# Varying a nanobody against a STAS domain-containing protein

The target is a STAS domain-containing protein from Actinomycetes.

Target sequence: MLPLTDRPGWRAAGEISLLTRPAWERTLDRLARSDEETCHLELSAVTFVDVAGVSALAMTAQGLPQGRRIVLEEPPDTLRRVLDMFWPDLLSVEVMGR

Starting nanobody, numbered sequentially along the chain: QVQLVESGGGMVQPGGSLRLSCAASGFSFGFYPMSWVRRAPGKGPEWVSTIVGLRGNAYYADSVKGRFTISRDNAKNTLYLQMNSLKPEDTALYYCARVYVDRDGELTYDYWGQGTQVTVSS

Predicted starting complex, target first:
Amino acid sequence: MLPLTDRPGWRAAGEISLLTRPAWERTLDRLARSDEETCHLELSAVTFVDVAGVSALAMTAQGLPQGRRIVLEEPPDTLRRVLDMFWPDLLSVEVMGR
Amino acid sequence: QVQLVESGGGMVQPGGSLRLSCAASGFSFGFYPMSWVRRAPGKGPEWVSTIVGLRGNAYYADSVKGRFTISRDNAKNTLYLQMNSLKPEDTALYYCARVYVDRDGELTYDYWGQGTQVTVSS
């Protein structure tokens, strides 16, 4: 996970699954503790996210203070589909691209 | 090692109630959507209900809406199904299952319990 240089947030690459879960959770914790109203997750190099990884993101978003938002940039199709399937009313998450 | 163990089944009269439990271990329970799936005699598996997240969006098959309530206690790693107004057609082996979404985005289940029998008869 690499910090973005032109906006608040992080870039991920590869797979988000059991083996990478600790790194994913650390990034989500940093995002949740940020003072920024909007944080970005750039996901164009992410090839797969398992359902537990999507759940961790959704639960992080549900726990954010009111007015906070997460922007998902270029997520894999499976992430978008799982969010739409199980968290259709998650207002703090915006999907951009794809 | 993932384990799911169902309990709470039994025999009950029509109109009765039962509460099923599923004890989960070997994985981060709170991160997984969880389902109840039932298998009636001579039939294939039938999805009953799914719950996600901490406050759990809950989804139900039309055949059980208004009668069944799915819930979870993430601190106890336990999934529940409250079944009210039971009918003979609810007779089945009830399984707790962990949701899996494959690389093609297809929803399926990667781990199942052994099931708990629910029998609704006079």

All structures and binding effects here are computed predictions, not measurements.

Trial 1. Y59G removes a CDR2 tyrosine that rests against target F86 and hydrogen-bonds to its backbone. The variant is predicted to perform on par with the template, meaning the best design so far, here the starting nanobody. G59 makes no lasting contact, so the tyrosine seems dispensable in this setting. A tie leaves the template unchanged.

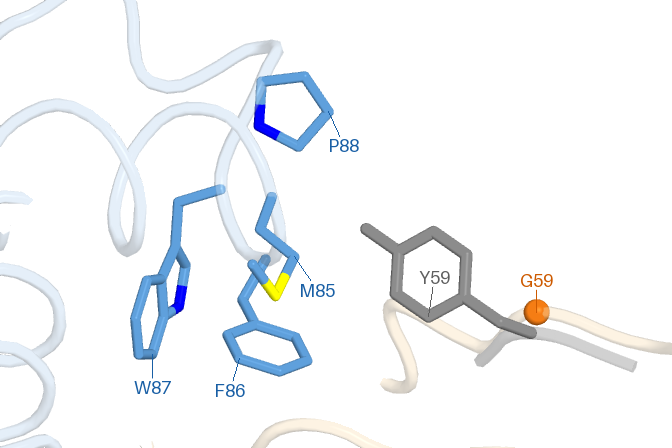
Y59G is shown near target F86 and W87, with the old side chain gray, the new one orange and target residues blue. Dashes in these pictures mark polar contacts in a single prediction; the description keeps to bonds found in a majority of the models.

Trial 2. L107I reshapes a CDR3 leucine that touches target M85 and F86. It leaves the binder's modelled hold on the target as it was. Isoleucine reaches the same residues, probably because it is equally large and similarly hydrophobic. The template keeps L107.

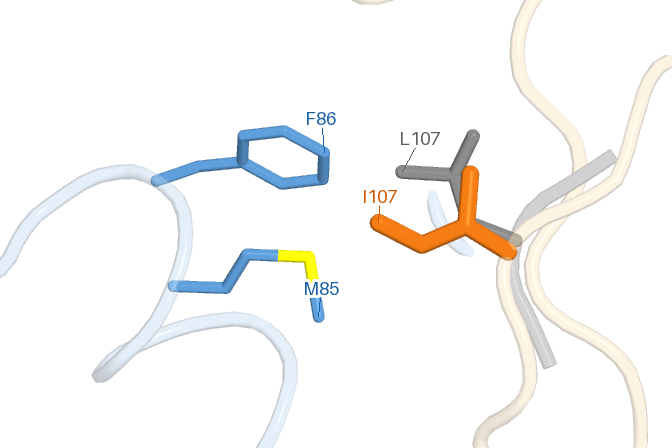
L107I is shown beside target M85 and F86.

Trial 3. F31G removes a CDR1 ring that lies against target E25, A52, A56 and M59, at a position whose backbone hydrogen-bonds to target S55. Predicted affinity: much worsened. The variant cannot be placed reliably on the target, but losing the cover over this largely nonpolar helical patch is a likely cause. F31 stays.

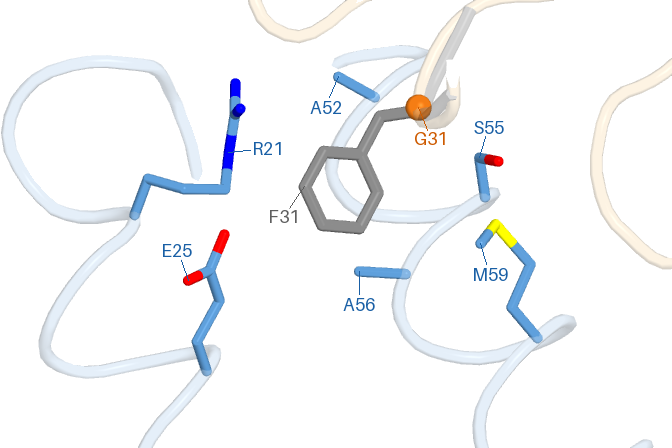
F31G is laid onto the earlier design's pose, near target E25, A52, A56 and M59.

Trial 4. L107Y puts an aromatic ring where the CDR3 leucine meets target M85 and F86. After this replacement, the computed affinity is lower, and L107 stays. No dependable binding geometry emerges. Since isoleucine is tolerated, tyrosine may be too long or too polar here.

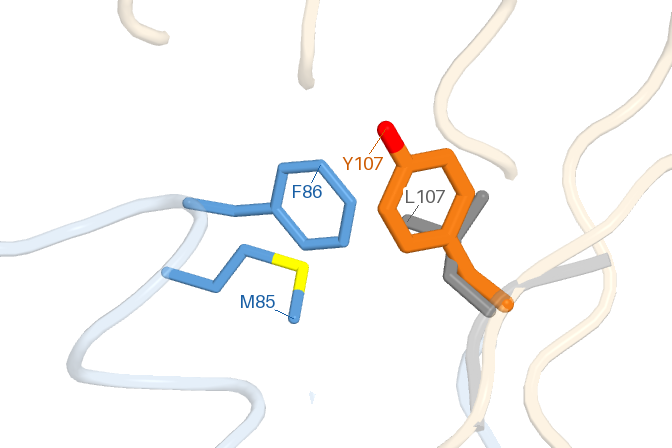
L107Y appears with target M85 and F86.

Trial 5. F31N substitutes a small polar amide for the CDR1 ring covering target E25, A52, A56 and M59. Applied to the template, it is predicted to strongly disfavor binding and is dropped. The new contacts are uncertain, but asparagine, like glycine, probably offers too little hydrophobic surface.

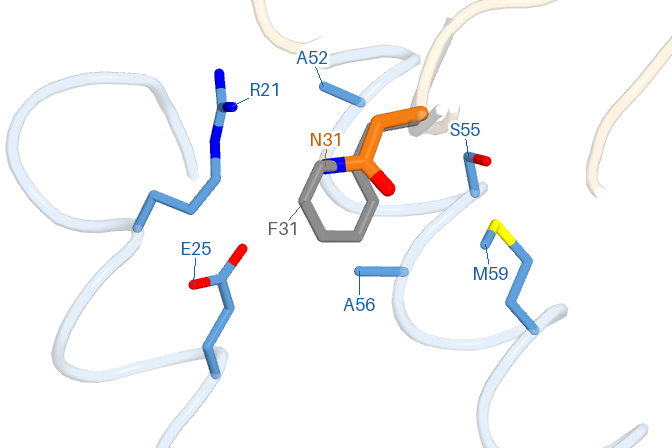
F31N is shown among target E25, A52, S55, A56 and M59.

Trial 6. V52Y enlarges a CDR2 valine that sits against target F86 and W87. The variant performs far worse than the template in the prediction, so V52 stays. Its placement is unresolved. Plausibly, the space beside the target's aromatic rings fits a valine but cannot take another ring.

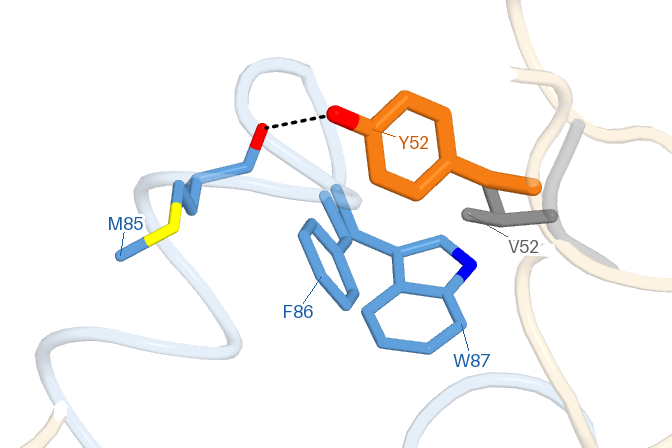
V52Y appears beside target M85, F86 and W87.

Trial 7. F31I brings a branched aliphatic side chain to the CDR1 position facing target E25, A52, A56 and M59. The expected hold on the target is about the same, and the template keeps F31. Isoleucine touches target R21 and A52 and preserves the backbone hydrogen bond to target S55. Hydrophobic character therefore seems to matter more than aromaticity.

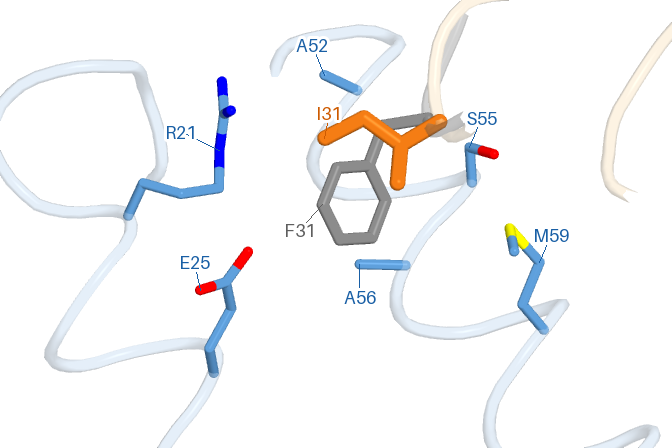
F31I is shown with target R21, A52 and S55.

Trial 8. G105A adds a methyl group to a CDR3 glycine whose backbone hydrogen-bonds to target R81. Predicted affinity: greatly improved, and the variant becomes the template. A105 nestles against target D77, T78 and R81, while binder V101 gains contact with target D50 and T78. The backbone bonds from binder positions 104 and 105 to target R81 disappear, so closer packing of the loop apparently outweighs them.

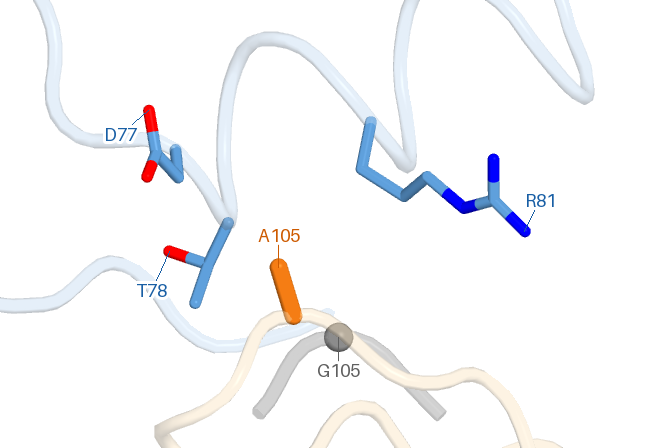
G105A appears beside target D77, T78 and R81.

Trial 9. R103E reverses the charge of a CDR3 arginine that forms a salt bridge with target E15 and leans on target F48. Afterward, the modelled affinity is far lower, so R103 stays. There is no trustworthy structure to inspect, but glutamate cannot form that bridge and probably repels the target's carboxylate.

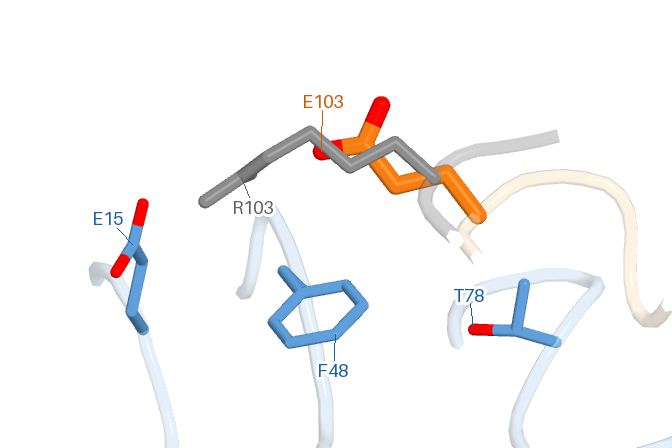
R103E is shown near target E15, F48 and T78.

Trial 10. F31M places a flexible side chain in CDR1, where the ring now touches target A52, A56 and M59. On this template, it is computed to be binding-neutral and is not kept. Methionine covers the same residues, retains the backbone bond to target S55 and also rests against that serine. Again, a sizable hydrophobic group appears sufficient.

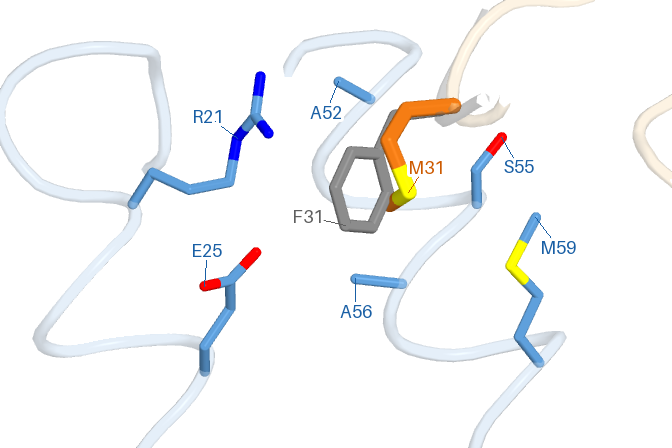
F31M appears among target A52, S55, A56 and M59.

Trial 11. Y59N shortens the CDR2 residue that touches target F86 and bonds to its backbone. The variant is predicted to perform worse than the template, so Y59 stays. N59 has no stable contact, binder V101 loses target D50 and T78, and binder A105 loses target D77. Glycine is tolerated here in trial 1, so losing the ring is not the whole explanation. Either asparagine itself is unsuitable, or the packing gained with G105A depends on the tyrosine.

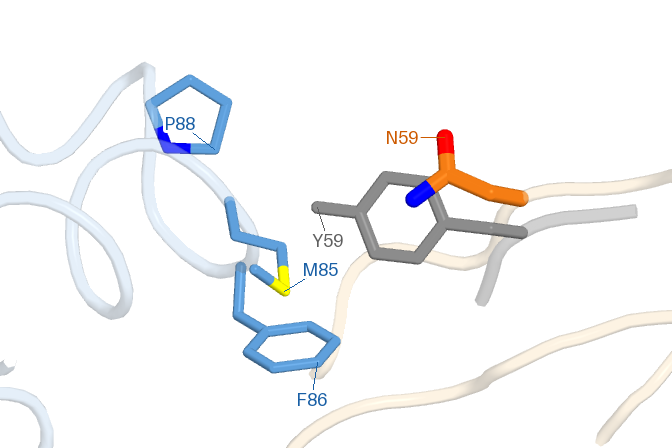
Y59N is shown near target M85, F86 and P88.

Trial 12. V101M lengthens a CDR3 valine surrounded by target F48, D50, V51, T78 and V82. It leaves the predicted hold much looser, and V101 stays. Methionine touches target T78, R81 and V82 but gives up F48, D50 and V51, and binder A105 loses target D77. Contacts gained by binder F31 and N57 do not compensate. Compact valine probably bridges the two sides of this site in a way the longer chain cannot.

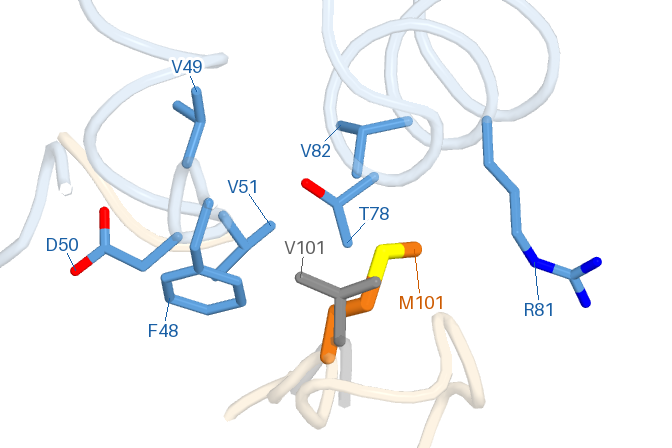
V101M appears among target F48, D50, V51, T78, R81 and V82.

Trial 13. F31L puts leucine in place of the CDR1 ring lying on target A52, A56 and M59. Computed affinity: improved, making this the new template. L31 touches target R21, A52 and A56 and keeps the backbone bond to target S55, while the backbone of binder A105 bonds to target R81. Leucine's shape may suit the patch best, although the contacts do not clearly explain its advantage over other hydrophobic residues.

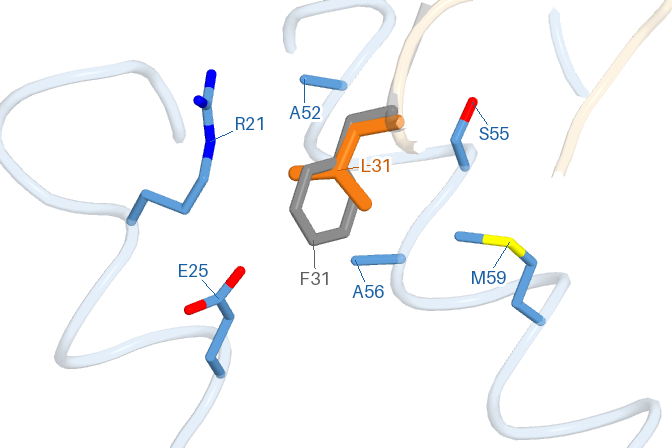
F31L is shown with target R21, A52, S55 and A56.

Trial 14. V99M extends a CDR3 valine that touches target F86. With this replacement, the expected affinity is lower, and V99 stays. Methionine still meets the same ring, and binder Y32 gains contact with target V51, so the contacts do not account for the drop. Immobilizing a more flexible side chain may carry a cost.

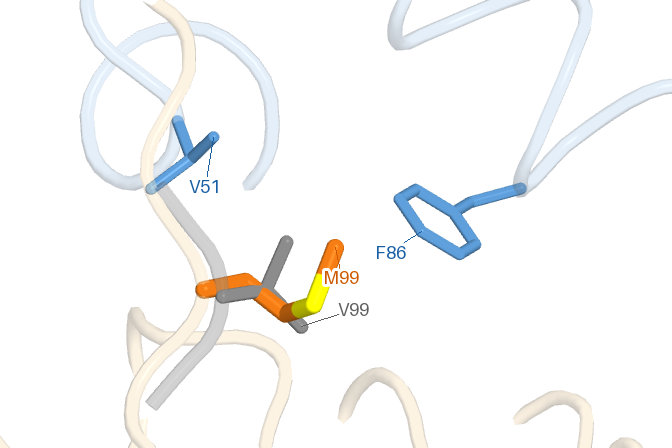
V99M appears beside target V51 and F86.

Trial 15. G53W adds a large ring to a CDR2 glycine with no consistent target contact. Applied to the template, it is predicted to disfavor binding, so G53 stays. Tryptophan does reach target M59, Q62 and W87, which shows that added contacts need not improve a prediction. The loop may rely on glycine's small size or backbone freedom.

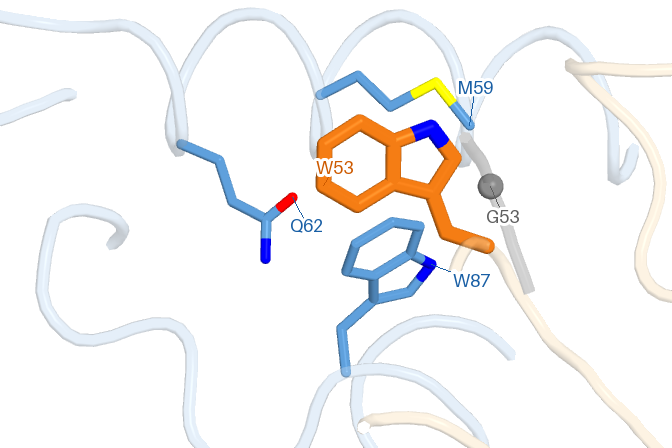
G53W is shown near target M59, Q62 and W87.

Trial 16. A105V enlarges the CDR3 alanine that touches target D77 and T78 and bonds through its backbone to target R81. The modelled variant performs worse than the template and is dropped. Valine touches target T78 and R81 but loses D77 and the hydrogen bond. Despite gains at binder Y32 and R55, binder V101 loses target F48, D50 and T78. A methyl group seems to fill this space, whereas a branched group may push the loop outward.

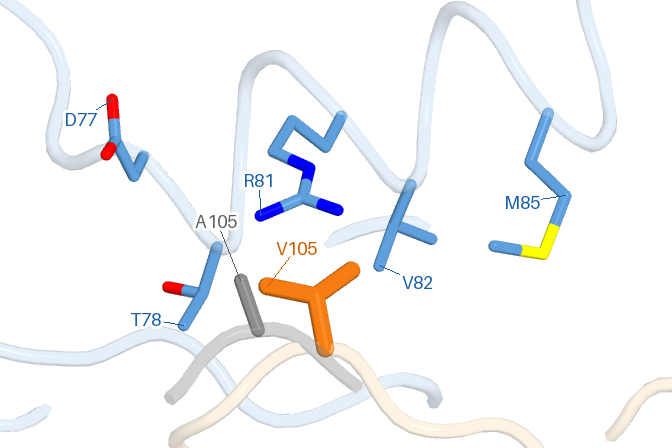
A105V appears with target D77, T78, R81 and V82.

Trial 17. G30L gives a side chain to a CDR1 glycine that only grazes target M59. It leaves the predicted hold tighter, and the variant becomes the template. L30 settles against that methionine, and binder R55 gains contact with target Q62. The likely benefit is a wider hydrophobic contact next to binder L31.

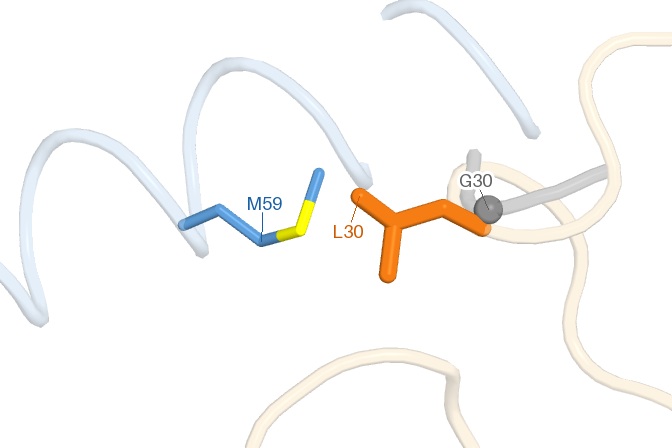
G30L is shown beside target M59.

Trial 18. L54W enlarges a CDR2 leucine that also touches target M59. After the replacement, the computed affinity is about the same, so L54 stays. Tryptophan contacts target M59 and Q62, and binder L31 adds packing against target S55. This position seems to have room for bulk without rewarding it.

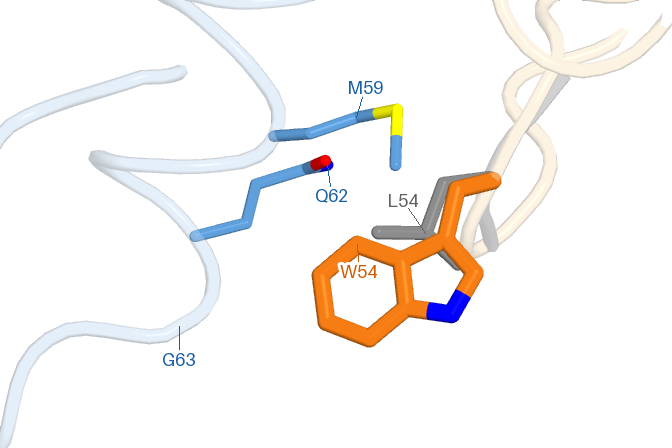
L54W appears near target M59, Q62 and G63.

The best design overall is the template from trial 17, G30L+F31L+G105A. It is predicted to bind far better than the starting nanobody, and its interface is modelled with confidence.

Final sequence: QVQLVESGGGMVQPGGSLRLSCAASGFSFLLYPMSWVRRAPGKGPEWVSTIVGLRGNAYYADSVKGRFTISRDNAKNTLYLQMNSLKPEDTALYYCARVYVDRDAELTYDYWGQGTQVTVSS

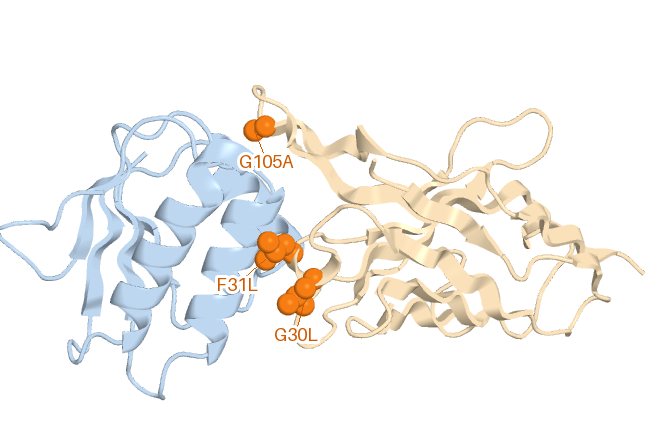
The whole final complex shows the target in pale blue and the binder in pale orange, with the G30L+F31L+G105A side chains as orange spheres.

For this target, the predictions favor hydrophobic side chains of well-matched size. In CDR1, binder position 31 needs a substantial nonpolar group over target A52 and A56, with leucine the best of those tried. Another leucine at binder position 30 extends the contact onto target M59. Around target M85, F86 and W87, the predictions favor valines at binder positions 52 and 99 and leucine or isoleucine at 107. Tyrosine is the safest choice at binder position 59, although the evidence is mixed.

In CDR3, they also favor a compact valine at 101 between target V51 and V82, an alanine at 105 against target D77 and T78, and a positively charged arginine at 103 facing target E15.

On the binder, the predictions argue against glycine or a small polar residue at 31, a negative charge at 103, large rings at 52, 53 and 107, methionine at 99 or 101, and a branched side chain at 105. Added bulk appears to help only where it fits without disturbing the neighboring contacts.